The starting design was a helical minibinder of 77 residues, directed at a TraB/GumN family protein from Nitrospira sp. None of the binders described here was made or assayed, and all structures and binding effects are computed predictions.

Target sequence: MNTVVLLGTAHSIQRGENAPTVFGAVLRGECEKYNIKAIAEEIDNDKPTVAYMLAKTLHVEHLFADPDLQERAKRGIQSDCSYDIIQEYRNRYPGIGMWPDLPSEENLPEKVWSEYDRRTKESHGMREQVWLEKIIQYDQWPLLFICGANHFRGFFNLLRNSGFHVIESHEDWAPLTQ

Starting binder sequence: PSEEERRRLRREIEELFAKIYEAATDPGIILINKQLEELYARLRALEAEAQRLGGTPEEYEMLEAMRIMLFELMEER

The predicted pose of the binder on its target:
């Protein structure tokens, strides 16, 4: 049974913009504890991350698993759903959002929220499926997967339902203070 | 709606705005998902209350700005 160690956090932490030394130590600890052969992560650029630099130091494999803009376009995966939805409503209803009382037959704030939630869940599911396909093709186990905390539970369930042994490292890692 | 209710609504909007604005602009602040969910729930409650009591244009602008900032913080996760 192939093993995935799953860790959720913020992208700013992945990029080393906050707590890079502490996060790096956490990742090194997980790599040693579980004899990790590869680190994969959700991040949609190719700039060095804390995990990328660590993998080079430890001589383990590394994979950027998130689809880039070109791959997202080919698969019909929406990015930045919140901004698109807000602009759609502003264009259709000048002064919308939580603007002056509109006739009650249209609940614009709840409609915006519901559409955001729907598009976000669809996008997350499509991206998580791409991550699954990429790590299966990469075929390096045990694998440490780092993702945004918003994806942790969805990807955990996808991995388990796909037959992996999944270890929950941290669902939503953040530095203890600040 | 009473003047007290209107003042309470404005105060709560300003307090939530300050909280979200600080998180959106201070890179040393990292909100975890539980904290973001709590802010979202509070924002939605204030949006409903503003609709019920009749918010001012400035109050609606702050509520919209908060929604945009929360969406951006969620995208970071």
């Amino acid at each position: 049974m192939n093993t995935v160690v799953l860790l959720g956090t913020a992208h700013s932490i992945q990029r080393g913009e906050n707590a890079p030394t502490v996060f790096g130590a956490v990742l090194r600890g997980e790599c040693e504890k579980y004899n990790i052969k590869a680190i994969a992560e959700e991040i949609d650029n190719d700039k060095p991350t804390v995990a990328y630099m660590l993998a080079k130091t430890l001589h383990v494999e590394h994979l950027f698993a998130d689809p880039d803009l070109q791959e997202r376009a080919k698969r019909g995966i929406q990015s930045d759903c919140s901004y698109d939805i807000i602009q759609e409503y502003r264009n259709r209803y000048p002064g919308i959002g939580m603007w002056p009382d509109l006739p009650s037959e249209e609940n614009l704030p709840e409609k915006v929220w519901s559409e955001y939630d729907r598009r976000t869940k669809e996008s997350h599911g499509m991206r998580e499926q791409v991550w699954l396909e990429k790590i299966i093709q990469y075929d390096q186990w045990p694998l440490l997967f780092i993702c945004g905390a918003n994806h942790f539970r969805g990807f955990f369930n996808l991995l388990r339902n796909s037959g992996f042994h999944v270890i929950e490292s941290h669902e939503d890692w953040a530095p203890l203070t600040q | 709606p009473s003047e007290e209710e209107r003042r309470r609504l404005r105060r709560e909007i300003e307090e939530l705005f300050a909280k979200i604005y600080e998180a959106a602009t201070d890179p040393g602040i990292i909100l975890i998902n539980k904290q973001l969910e709590e802010l979202y729930a509070r924002l939605r409650a204030l949006e409903a209350e503003a609709q019920r009591l009749g918010g001012t244009p400035e109050e609606y602008e702050m509520l919209e700005a908060m929604r945009i900032m929360l969406f951006e913080l969620m995208e970071e996760r």

The binder's second and third helices lay against a largely helical target surface. Binder Tyr40 and Arg44 rested on target Trp113, Glu64 on target Trp99, and Phe71 on target Ser82, Ile86 and Tyr116. At the binder's C-terminus, Glu76 and Arg77 formed backbone hydrogen bonds with target His11 and Ala149, respectively. Each trial introduced binder substitutions into the template, the best design up to that point.

## Trial 1: positions 40 and 64

Tyr40→Thr and Glu64→Asp together made predicted binding much stronger. In helix 2, the smaller threonine still contacted target Trp113. In helix 3, Asp64 gave up the glutamate's salt bridge to target Arg90 and hydrogen-bonded to Trp99. Binder Leu63 also gained contact with Trp99, and Phe71 with target Val112. Shorter side chains may have let the helices settle closer, although neither substitution was tried alone. This variant became the template.

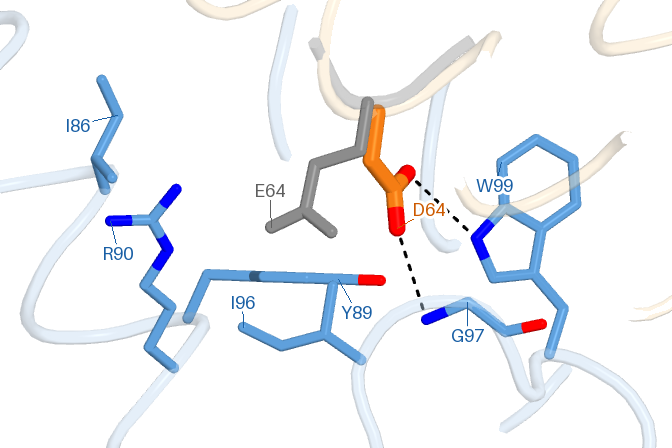
Glu64→Asp near target Arg90 and Trp99, with the old side chain in gray, the new one in orange and target residues in blue. Throughout, dashed lines are the polar contacts of just the one model drawn; the text counts only contacts that most of the models share.

## Trial 2: positions 43, 44 and 47

Leu43→Glu, Arg44→His and Glu47→Leu were predicted to be very harmful and were discarded. In the template, all three helix 2 residues touched target Trp113, with Glu47 hydrogen-bonding to it and Arg44 also forming a salt bridge to target Glu110. The variant had no reliable binding mode. Placing a charge against the indole ring while removing its polar partner plausibly disrupted this patch.

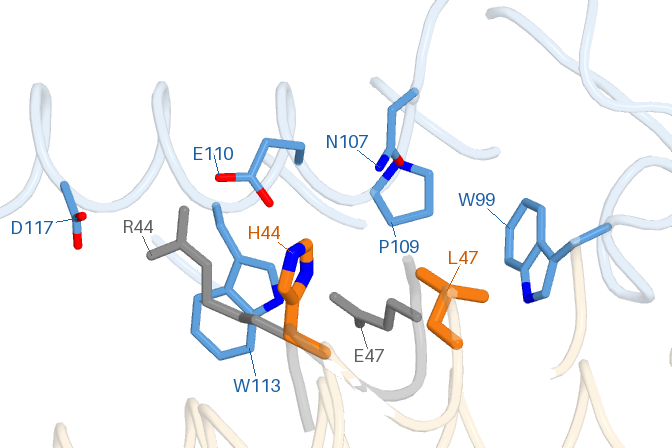
Glu47→Leu and Arg44→His beside target Trp99, Pro109, Glu110 and Trp113.

## Trial 3: positions 67 and 76

With Arg67→Lys and Glu76→Arg, predicted binding was far weaker, and the template was retained. Lys67 kept the helix 3 contact with target Trp113 and added Val112. Arg76, however, only grazed target His11, losing the glutamate's hydrogen bonds to His11 and Ser12 and its salt bridge to Arg15. Binder Arg77 also lost its backbone bonds to target Ala149 and Asn150. Repulsion from Arg15 may have dislodged the C-terminus.

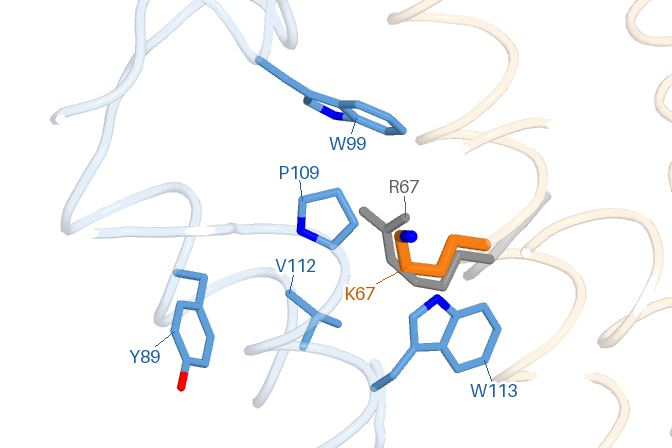
Arg67→Lys near target Val112 and Trp113.

## Trial 4: positions 51 and 75

Gln51→Ile and Glu75→Asp were predicted to be harmless but gave no clear gain. Where the glutamine in helix 2 had only brushed the target, isoleucine made nonpolar contacts with Trp99 and Pro109. Asp75, in helix 3, kept the hydrogen bond to target Tyr116 and added one to Ser82. Despite these contacts, the pair was not adopted.

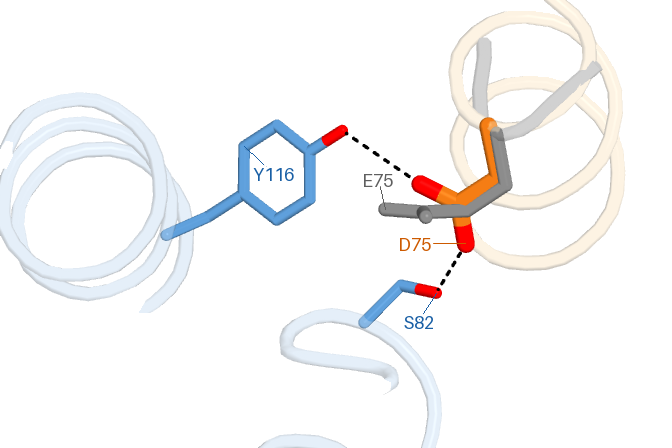
Glu75→Asp beside target Ser82 and Tyr116.

## Trial 5: positions 47, 60 and 77

The combination of Glu47→Tyr, Tyr60→Asn and Arg77→Ile was expected to hurt badly and was dropped. No dependable pose emerged. The substitutions removed Glu47's hydrogen-bonding carboxylate at target Trp113, Tyr60's ring against target Trp99 and Pro100, and Arg77's charge opposite target Asp172. Any of these losses could have been responsible.

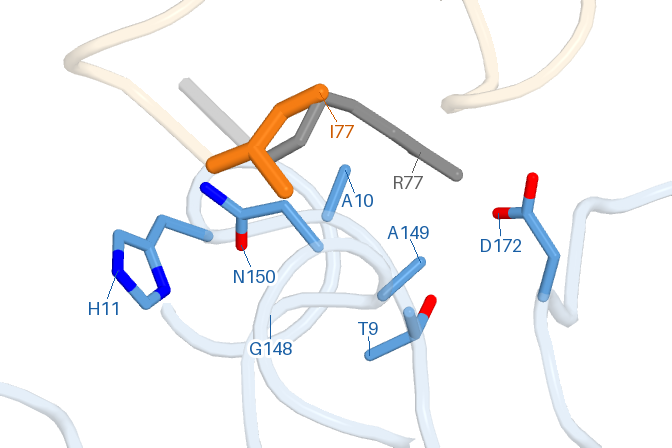
Arg77→Ile near target Ala10, Ala149, Asn150 and Asp172.

## Trial 6: positions 60 and 61

Tyr60→Arg and Glu61→Gly left predicted binding about the same, so the template stayed. Early in helix 3, Arg60 lost the tyrosine's contact with target Pro100 but still lay against Trp99, an indole that can suit arginine's flat, cationic end. Neither residue at position 61 engaged the target consistently.

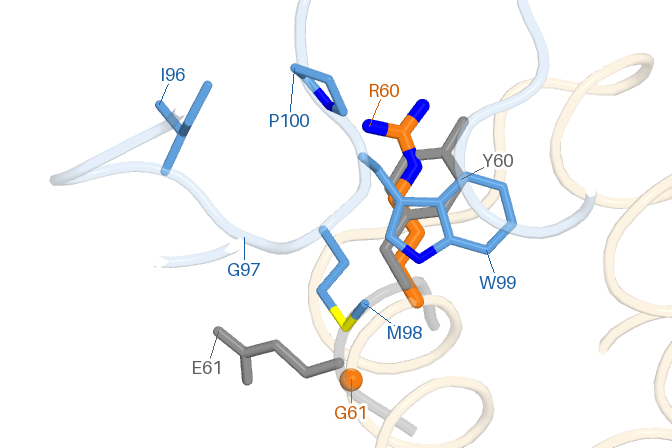
Tyr60→Arg and Glu61→Gly near target Ile96, Trp99 and Pro100.

## Trial 7: positions 51, 60 and 75

Gln51→Ile, Tyr60→Arg and Glu75→Asp were jointly predicted to be helpful, and all were carried forward. Ile51 and Arg60 again contacted target Trp99, now joined by binder Ala50. Asp75 hydrogen-bonded to target Ser82 and Tyr116, although it sat near the like-charged Asp80. Each substitution had appeared in a neutral trial, so the gain may reflect combined packing around Trp99.

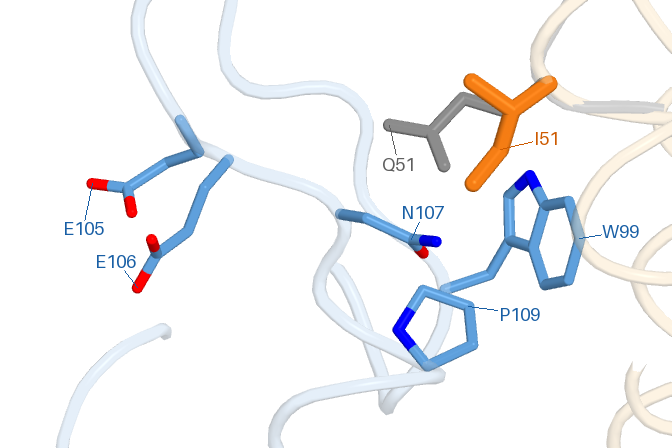
Gln51→Ile beside target Trp99 and Pro109.

## Trial 8: positions 30 and 68

Predicted binding was stronger with Ile30→Val and Ile68→Tyr, and this variant became the template. Both positions kept their partners: loop residue 30 touched target Asn18, and residue 68 in helix 3 touched Ile86. Elsewhere, binder Arg60 gained contact with target Pro100, and Arg67 with Pro109. The larger ring may have adjusted the seating of helix 3, but the contacts did not establish a cause.

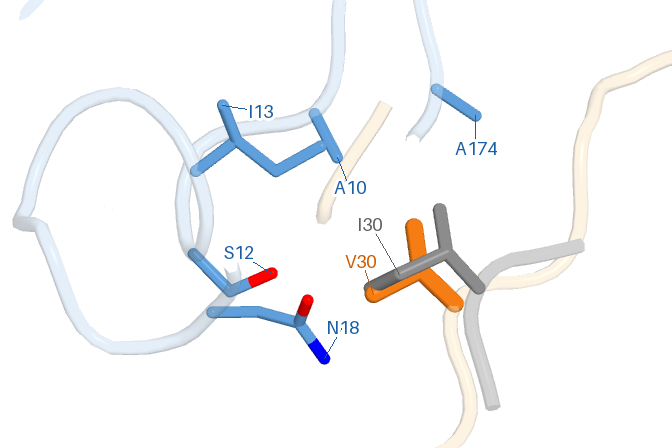
Ile30→Val near target Ile13 and Asn18.

## Trial 9: positions 34 and 77

Lys34→Arg and Arg77→Tyr were predicted to be strongly harmful and were not kept. Residue 34, previously without a stable partner, gained a backbone hydrogen bond to target Asp172. Tyr77 spread onto target Thr9 and Gly148 and hydrogen-bonded to His11, but lost the Asp172 salt bridge and the backbone bonds to Ala149 and Asn150. Binder Pro27 and Asn33 also lost hydrogen bonds. Broader packing apparently could not replace this polar network.

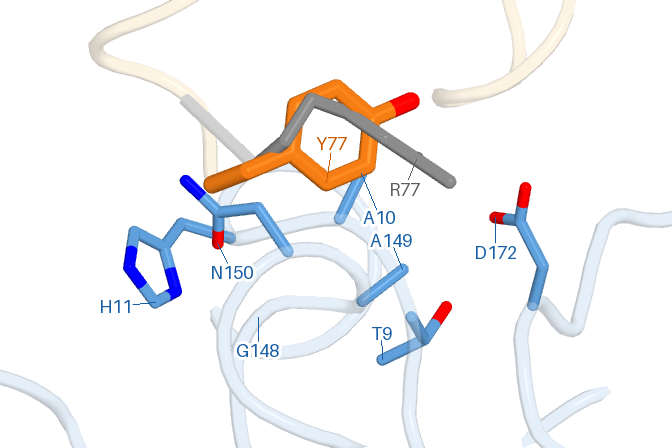
Arg77→Tyr among target Thr9, His11, Gly148, Ala149, Asn150 and Asp172.

## Trial 10: positions 43 and 76

Leu43→Tyr and Glu76→Leu were expected to hurt severely, leaving the template unchanged. The variant could not be placed reliably on the target. Tyrosine may have been too bulky against target Trp113, and leucine could not reproduce the glutamate's salt bridge to target Arg15, which was also lost in trial 3.

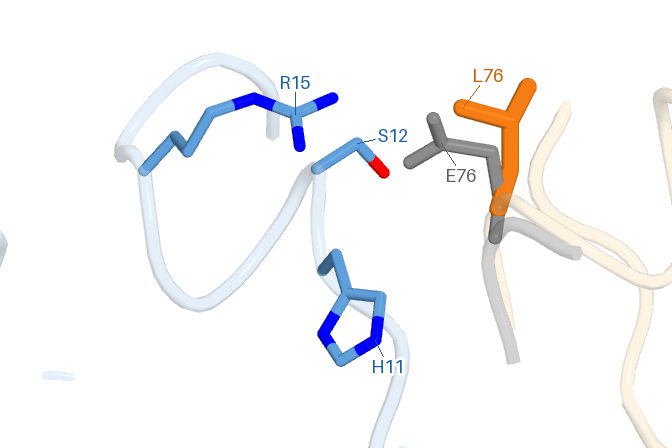
Glu76→Leu near target His11, Ser12 and Arg15, with the variant overlaid on the earlier design's pose.

## Trial 11: positions 40 and 71

After Thr40→Val and Phe71→Glu, predicted binding was much weaker, and both were rejected. The binder's placement became uncertain. Valine resembles the threonine that touched target Trp113, making Glu71 the likelier cause. It put a carboxylate where a phenyl ring had nestled among target Ser82, Val112, Trp113 and Tyr116.

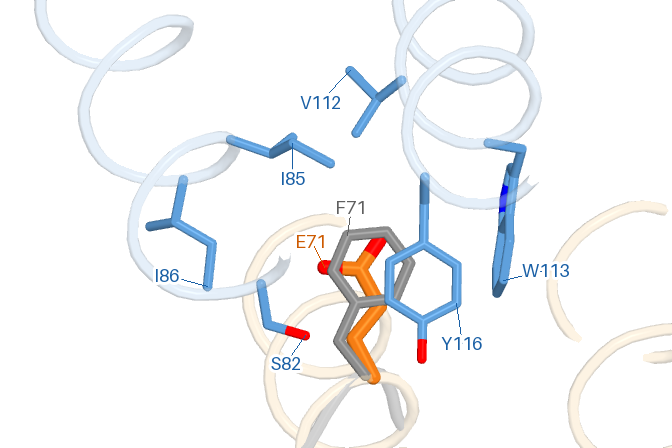
Phe71→Glu among target Ser82, Val112, Trp113 and Tyr116, with the variant overlaid on the earlier design's pose.

## Trial 12: positions 43 and 47

Leu43→Phe with Glu47→Gln was predicted to be very harmful and was set aside. Phe43 still contacted target Trp113, but Gln47 retained only Pro109, losing the Trp99 contact and the Trp113 hydrogen bond. Binder Asp64 also disengaged from Trp99. Added bulk at 43 or a weaker hydrogen-bond acceptor at 47 may have shifted the helices.

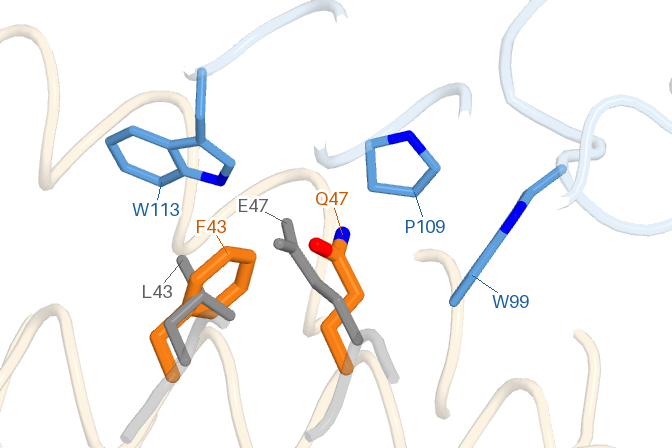
Glu47→Gln and Leu43→Phe beside target Trp99, Pro109 and Trp113.

## Trial 13: positions 63 and 68

Leu63→Arg and Tyr68→Trp made predicted binding far weaker and were not adopted. No trustworthy complex was obtained. In the template, these helix 3 residues rested on target Trp99 and Ile86, respectively. The long, charged arginine or the larger indole may not have fitted these nonpolar contacts.

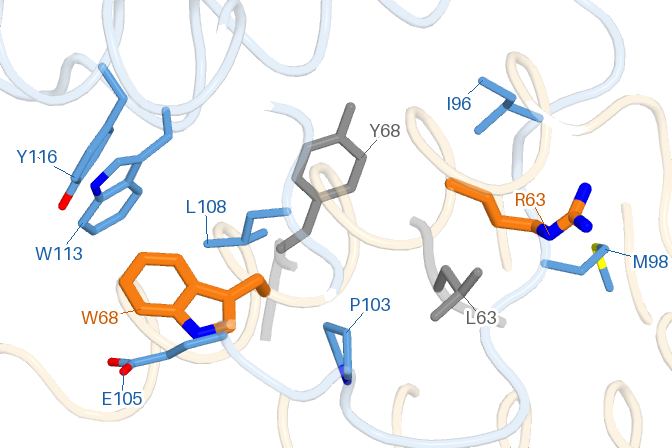
Tyr68→Trp and Leu63→Arg, with target residues including Ile96, Met98, Trp113 and Tyr116.

## Trial 14: positions 33 and 68

Asn33→Asp and Tyr68→Val were expected to hurt considerably, and the template was kept. In helix 2, Asp33 lost the asparagine's hydrogen bond to target Asn150 and brought a negative charge close to Asp172. Val68 scarcely reached target Ile86, and the contacts gained in trial 8 disappeared. Repulsion and reduced packing could both have contributed.

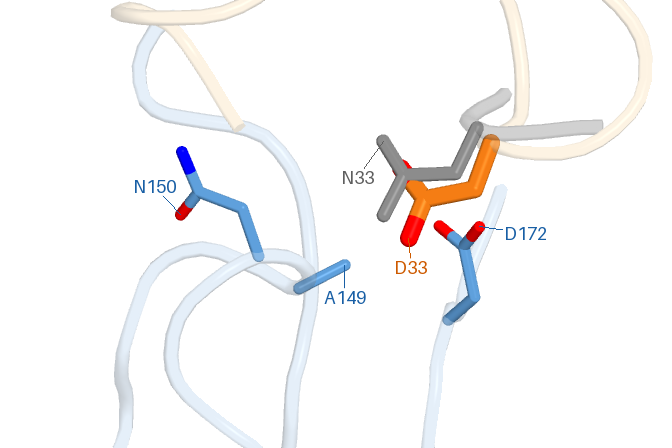
Asn33→Asp near target Ala149, Asn150 and Asp172.

## Trial 15: positions 57 and 75

Predicted binding was much weaker with Pro57→Leu and Asp75→Glu, and neither was retained. Leu57 lost the proline's marginal contact with target Ile96. Glu75 engaged target Ser82 but no longer Tyr116, while binder Asn33 and Arg60 lost contact with target Asn150 and Pro100, respectively. Earlier templates had tolerated Glu75, so these contacts did not fully explain the large decline. Proline may have helped define the start of helix 3.

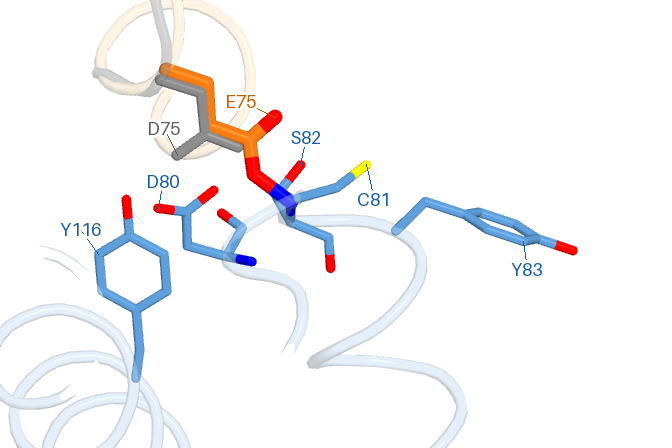
Asp75→Glu near target Asp80, Ser82 and Tyr116.

## Final design

The best design was the template from trial 8, carrying Ile30→Val, Tyr40→Thr, Gln51→Ile, Tyr60→Arg, Glu64→Asp, Ile68→Tyr and Glu75→Asp. Its predicted binding was much stronger than that of the starting design, and its interface was modelled with confidence.

Final binder sequence: PSEEERRRLRREIEELFAKIYEAATDPGIVLINKQLEELTARLRALEAEAIRLGGTPEEREMLDAMRYMLFELMDER

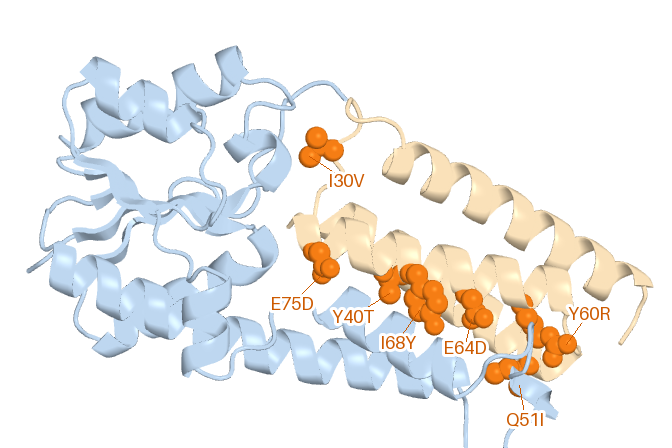
The whole final complex, with the target in pale blue, the binder in pale orange and side chains that differ from the start as orange spheres.

## What the predictions favored

Because substitutions were always combined, preferences at individual positions remained inferences. The predictions favored close coverage of target Trp99 and Trp113. On the binder, this meant a small residue at 40, aliphatic side chains at 43, 51 and 63, and the hydrogen-bonding carboxylates of Glu47 and Asp64. Arg60 suited Trp99, and Arg44 paired with target Glu110. Further along helix 3, the preferred arrangement placed Tyr68 on target Ile86, Phe71 among Val112, Trp113 and Tyr116, and Asp75 by Ser82 and Tyr116.

At the polar end of the site, the predictions favored binder Glu76 opposite target Arg15, Arg77 opposite Asp172, and a neutral Asn33 beside Asn150, with the C-terminal backbone hydrogen bonds intact. They disfavored variants that introduced charge at binder positions 43, 63 or 71, put an aromatic ring at 43, replaced Glu47, Glu76 or Arg77, or placed like charges beside target Arg15 or Asp172.